# An antibody Fv against the helical surface of a NifU domain

The binder covered a helical surface of the NIF system FeS cluster assembly NifU C-terminal domain-containing protein, where acidic and basic side chains lay among nonpolar ones. All structures and binding outcomes described here were predicted by a computer model, and none was measured.

Target sequence: MTSEELKEKVLNALDEIRPFLQSDGGDISLLSIEDDKLVKVQLQGACVGCSVNQMTLKSGVEMTIKKHAPQIEKVINIEA

Starting Fv: VH: QITLKESGPTLVKPTQTLTLTCTFSGFSLSTQGIHVSWIRQPPGKALEWLASILSRGSKEYNPSLKSRLTVTKDTSKNQVVLTMTNMDPVDTATYYCARGDFLALDYWGQGTLVTVSS VL: DIQMTQSPSSLSTSVGDRVTITCRASQDINRFFAWYQQKPGKAPKLLIYDATSLQSGVASRFSGSGSGTDFTFTISSLQPEDVATYFCQQYFEFPETFGQGTKLEIK

Predicted structure:
Amino acid sequence: MTSEELKEKVLNALDEIRPFLQSDGGDISLLSIEDDKLVKVQLQGACVGCSVNQMTLKSGVEMTIKKHAPQIEKVINIEA
Amino acid sequence: QITLKESGPTLVKPTQTLTLTCTFSGFSLSTQGIHVSWIRQPPGKALEWLASILSRGSKEYNPSLKSRLTVTKDTSKNQVVLTMTNMDPVDTATYYCARGDFLALDYWGQGTLVTVSS
Amino acid sequence: DIQMTQSPSSLSTSVGDRVTITCRASQDINRFFAWYQQKPGKAPKLLIYDATSLQSGVASRFSGSGSGTDFTFTISSLQPEDVATYFCQQYFEFPETFGQGTKLEIK
Repeated sequence: MTSEELKEKVLNALDEIRPFLQSDGGDISLLSIEDDKLVKVQLQGACVGCSVNQMTLKSGVEMTIKKHAPQIEKVINIEA
Repeated sequence: QITLKESGPTLVKPTQTLTLTCTFSGFSLSTQGIHVSWIRQPPGKALEWLASILSRGSKEYNPSLKSRLTVTKDTSKNQVVLTMTNMDPVDTATYYCARGDFLALDYWGQGTLVTVSS
Repeated sequence: DIQMTQSPSSLSTSVGDRVTITCRASQDINRFFAWYQQKPGKAPKLLIYDATSLQSGVASRFSGSGSGTDFTFTISSLQPEDVATYFCQQYFEFPETFGQGTKLEIK
């Protein structure tokens, strides 16, 4: 799988999650994919700082990304 | 009102290629985060996922059938097309298209029965 | 691939009864799990997503619980219109897979 193909799979995963976030006034962006194994994202908007919802969304984000791109080993949220 | 409708032949002969079209109304296939899946159900049996095409055009196929399947999307026609090669009588099933997102498949077409026989 | 095993395969009970159907995944699928209702000659209808969340427009007598590998679908008080086959589905990984179904009938 090329790095461009990997990026498209990660973006598709984020596209599946984004409407859920946007209904609560949030958003998510892809910052980087490092070594084809580490995905860095940034949660944005009204969901920033909501500890319970953030923990649930972070877990759901990682599992969705791994569904689309099984070679990814870790997903982290970079706070602004 | 969101609707999906499958169209295509209801009878094919063994070895022929099946082409099915799913036509959508009430939403645009260009909507971010929406994917379309094809699922089949042999008479009296479980549902089997065949393929999905995602909002950005990425495709996922059931690995047991991957060499026989192609899914494409035409956003200008609001259509998704499934092609399945080398049809066999065991492929006789009702074929559904369905819409989904992060959540499960929330809208389904009525389905079309495809019979594969000589 | 993740196998989904439903129990029971068929069930006959009375109007007003509580109905319980279970589904087991062959590996941990978190809450990436749904229940569908399918009436004869019709497409499946989504009832429950994310293991426990009721789809819009679905009657409140339907509920889902569980996470990980063991999931339960409940009808609190069976109605005549609930005669159908019920399917579970995982959408945790590709290929997405369905249970074999539970046929529900009224005595």

Numbering runs sequentially along each chain and follows no antibody scheme. Binder residues are marked VH or VL, and unmarked residues belong to the target. Each round compared one mutation with the reference, the best design so far, which was initially the starting Fv.

## The CDR-H3 loop

In round 1, VH F102W left predicted binding about the same. VH Phe102 had rested against target Glu16 and Ile17, and the larger tryptophan kept both while reaching Phe20, Gly60 and Thr64. The wider footprint brought no clear advantage, so the reference kept phenylalanine.

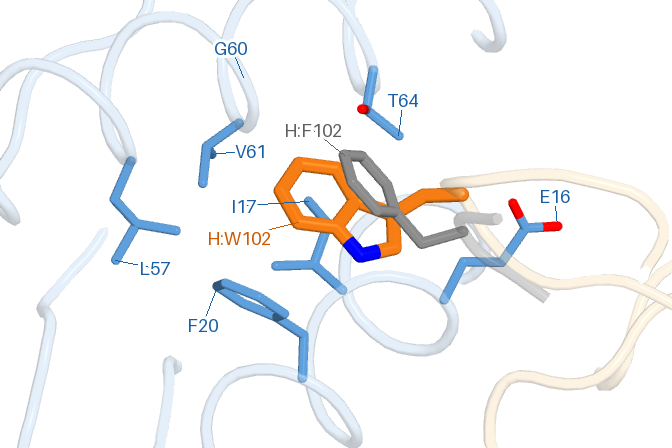
VH F102W is shown with the old side chain in gray, the new one in orange, and target residues including Glu16, Ile17, Phe20 and Thr64 in blue. Dashes in these pictures mark polar contacts in a single prediction; the text counts only contacts that most of the models share.

## CDR-H2 and the surface around target Asn12

In round 2, VH L54D was predicted to diminish binding sharply. VH Leu54 had lain against target Asn12 and His68, whereas the aspartate variant could not be placed reliably. Losing nonpolar surface and bringing a negative charge near target Glu16 may both have contributed.

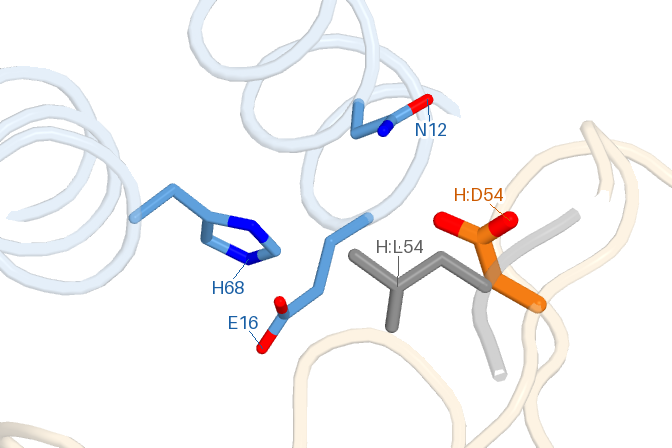
VH L54D is shown beside target Asn12, Glu16 and His68.

Round 3 tried VH R56D, and predicted binding was greatly reduced. VH Arg56 had formed a salt bridge with target Glu8, contacted Leu11, Asn12 and Asp15, and made a backbone hydrogen bond to Asn12. The variant gave no dependable structure, but a short acid would plausibly be repelled by Glu8 and Asp15.

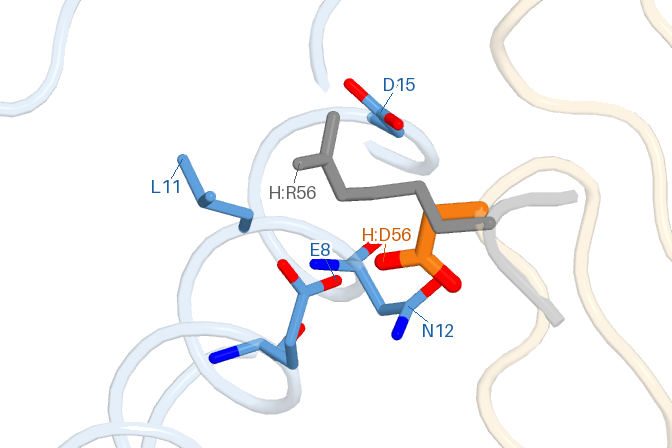
VH R56D, laid onto the reference pose, is shown with target Glu8, Leu11, Asn12 and Asp15.

VH R56Y, in round 4, also reduced predicted binding severely, and its binding geometry was uncertain. Tyrosine offered bulk and a hydroxyl but could not replace the salt bridge to target Glu8. Together, the two substitutions suggested that this site depended on arginine's positive charge and flexible reach.

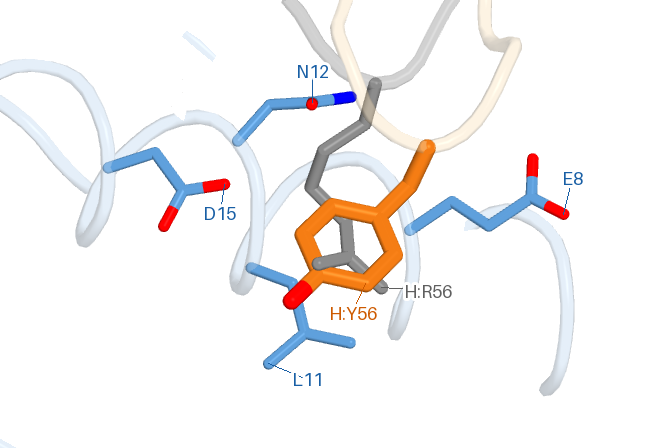
VH R56Y appears with target Glu8, Leu11, Asn12 and Asp15.

With VH L54T in round 5, predicted binding was reduced, though less than with aspartate. The new contacts could not be established. Threonine is shorter and more polar than leucine, so it probably filled the space by target Asn12 and His68 less well.

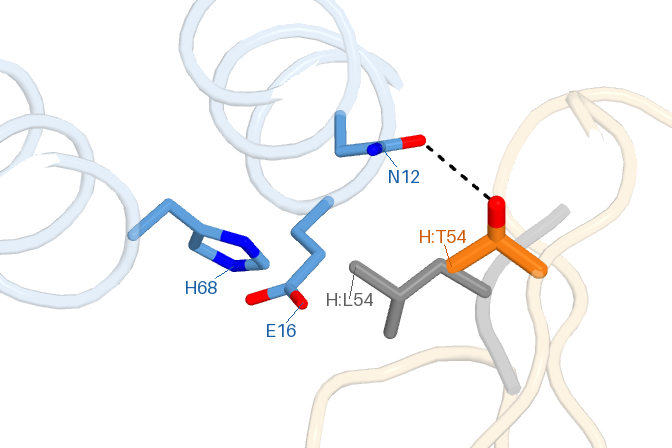
VH L54T is drawn next to target Asn12, Glu16 and His68.

Round 6 introduced VH E60Q, which was predicted to diminish binding greatly. VH Glu60 had made a salt bridge with target Lys9, and the variant lacked a trustworthy placement. Because glutamine is nearly the same size as glutamate but neutral, the result pointed to the lost charge.

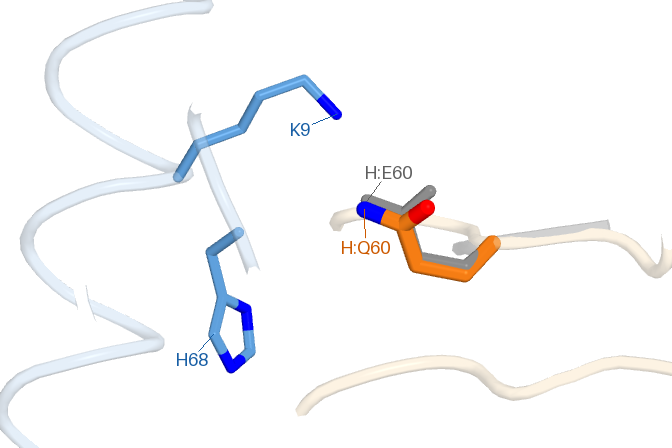
VH E60Q is shown with target Lys9 and His68.

In round 7, VH E60W likewise left predicted binding much reduced. Tryptophan removed the charge that had paired with target Lys9, and the model settled on no convincing arrangement. A large aromatic surface apparently could not compensate. The starting Fv remained the reference.

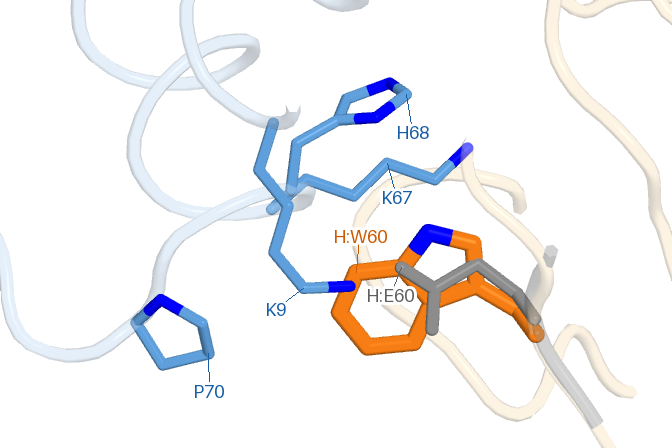
VH E60W, superimposed on the reference pose, appears with target Lys9, Lys67, His68 and Pro70.

In round 8, VH L54M was predicted to boost binding, and the variant became the reference. Methionine met target Asn12 and His68 just as leucine had, while VL Phe94 lost its contact with His68. These contacts alone did not explain the gain, although a longer, unbranched side chain may have fitted the surface more closely.

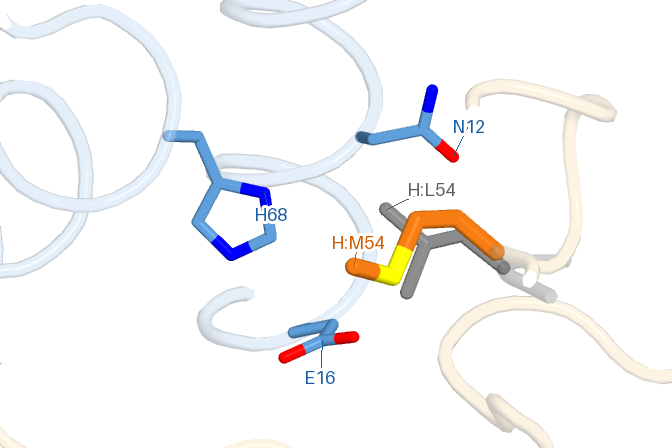
VH L54M is shown beside target Asn12, Glu16 and His68.

## CDR-L3 beside target Met63 and Lys67

Predicted binding was essentially unchanged by VL F92V in round 9, and the mutation was not kept. Valine touched target Met63 as VL Phe92 had, suggesting that a smaller hydrophobic group was enough for this contact.

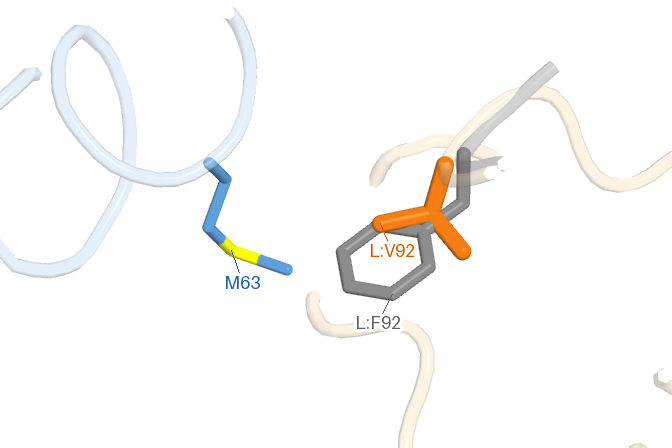
VL F92V is drawn with target Met63.

VL F94E, in round 10, was predicted to diminish binding steeply. VL Phe94 had leaned on target Lys67, and the glutamate variant had no reliable pose. An acid beside a lysine might look attractive, but the ring probably covered the lysine's hydrocarbon stem, and VL Glu96 already supplied a salt-bridge partner.

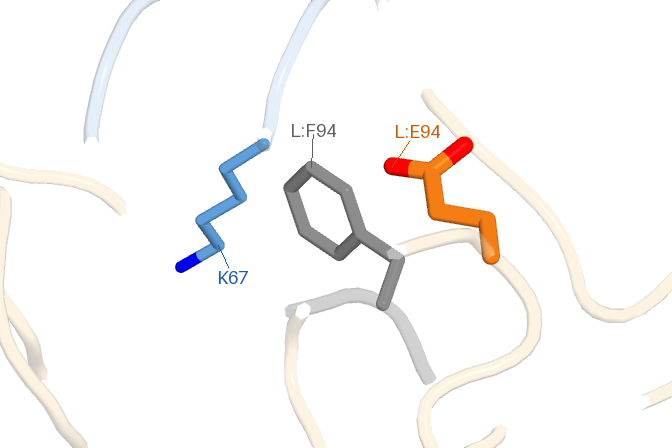
VL F94E appears beside target Lys67.

## CDR-H2 between target Lys9 and Glu16

Round 11 tested VH E60T, and predicted binding was strongly reduced. Short, neutral threonine could not reproduce the salt bridge to target Lys9, and its position remained uncertain. Three quite different uncharged replacements had now fared alike, strengthening the inference that the negative charge mattered.

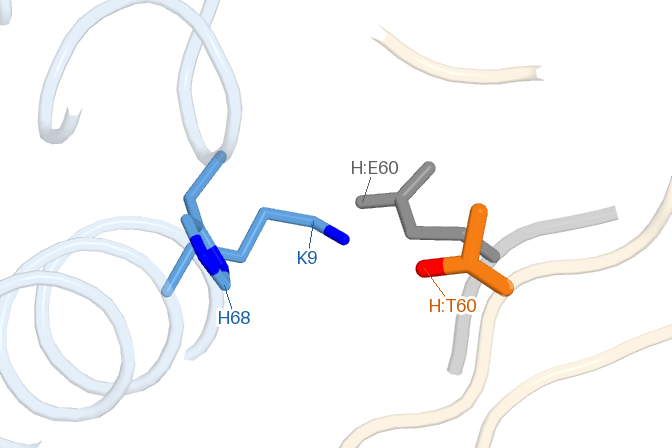
VH E60T is shown with target Lys9 and His68.

With VH M54Y in round 12, predicted binding was improved, and tyrosine replaced methionine in the reference. It retained the contacts with target Asn12 and His68 and added Glu16, perhaps because a broad ring with a polar tip suited this partly polar patch.

Other contacts shifted too. VH Gln32, in CDR-H1, traded a hydrogen bond to target Asp15 for packing and a hydrogen bond with Arg18, and VL Phe94 regained His68. VH His35 lost its hydrogen bond to Glu16, and VH Arg56 lost its backbone hydrogen bond to Asn12. The gain may therefore have reflected a wider resettling of the interface.

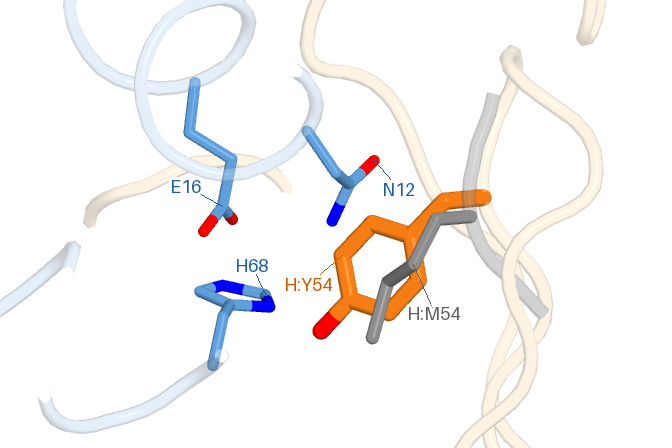
VH M54Y is drawn with target Asn12, Glu16 and His68.

## CDR-L3 and CDR-H2 near the target lysines

In round 13, VL E93N was predicted to diminish binding and was not retained. Both VL Glu93 and its replacement only grazed target Lys67, so direct contacts offered no explanation. Longer-range attraction between this CDR-L3 glutamate and the lysine was one possibility.

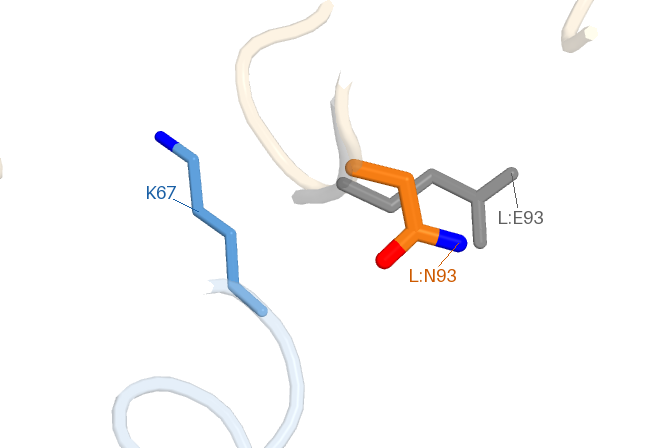
VL E93N is shown near target Lys67.

Round 14 brought VH S58V, which greatly improved predicted binding and was carried forward. VH Ser58, in CDR-H2, had only brushed target Lys9 and Asn12, whereas valine nestled against Glu8 and Asn12. Meanwhile, VH Arg56 gave up its packing against Asp15. Valine's two methyl groups probably filled space that the small, polar serine had left open.

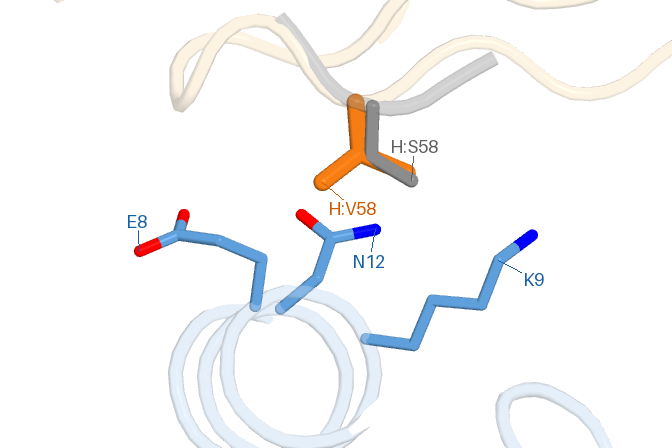
VH S58V appears with target Glu8, Lys9 and Asn12.

After VL Y91N in round 15, predicted binding was much the same, and the reference kept tyrosine. Both residues at this CDR-L3 position made a backbone hydrogen bond to target Lys67. An interaction made through the main chain can survive a change of side chain, which likely explained the tolerance.

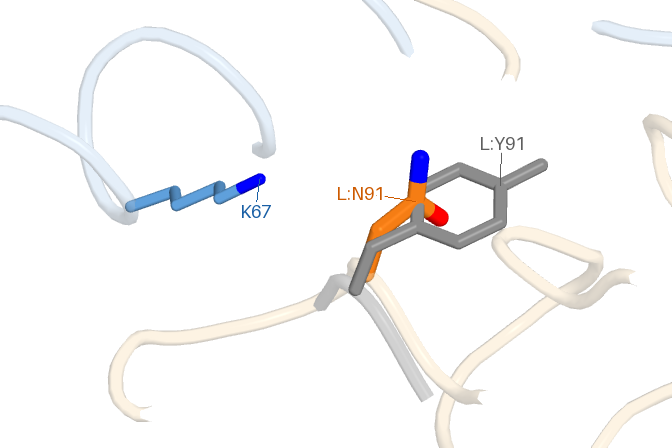
VL Y91N is drawn beside target Lys67.

## The interface as a whole

The best design was the reference from round 14, which differed from the start by VH L54Y/S58V. Its predicted binding was greatly improved over the starting Fv, and its interface was modelled with confidence.

Final Fv: VH: QITLKESGPTLVKPTQTLTLTCTFSGFSLSTQGIHVSWIRQPPGKALEWLASIYSRGVKEYNPSLKSRLTVTKDTSKNQVVLTMTNMDPVDTATYYCARGDFLALDYWGQGTLVTVSS VL: DIQMTQSPSSLSTSVGDRVTITCRASQDINRFFAWYQQKPGKAPKLLIYDATSLQSGVASRFSGSGSGTDFTFTISSLQPEDVATYFCQQYFEFPETFGQGTKLEIK

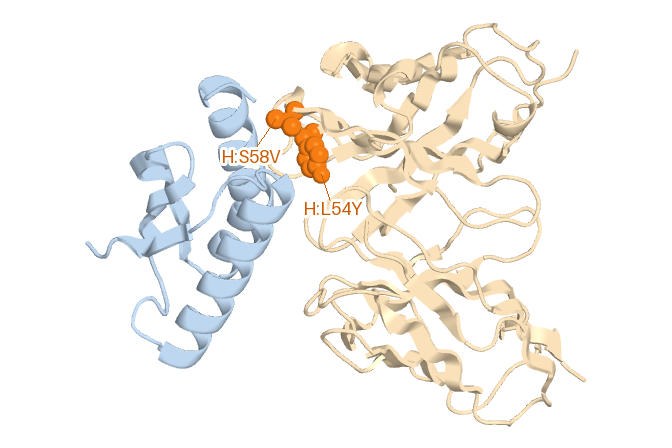
The whole final complex is shown with the target in pale blue, the binder in pale orange, and the side chains of VH Tyr54 and VH Val58 as orange spheres.

The predictions favored a CDR-H2 that combined matched charges with close packing. That meant positive VH Arg56, salt-bridged to target Glu8 and Asp15 in the final model, and negative VH Glu60 opposite Lys9. Around target Asn12, they preferred a large, uncharged side chain at VH position 54, with tyrosine the best of those tried, and a compact hydrophobic valine at VH position 58.

Near target Lys67, the predictions favored keeping aromatic VL Phe94 and acidic VL Glu93, alongside the untested salt bridge from VL Glu96. VH Phe102, VL Tyr91 and VL Phe92 each tolerated the one replacement tried, without benefit. The changes to avoid, by these predictions, were removing the charge at VH position 56, VH position 60 or VL position 93, placing a short polar residue at VH position 54, and exchanging the ring of VL Phe94 for an acid.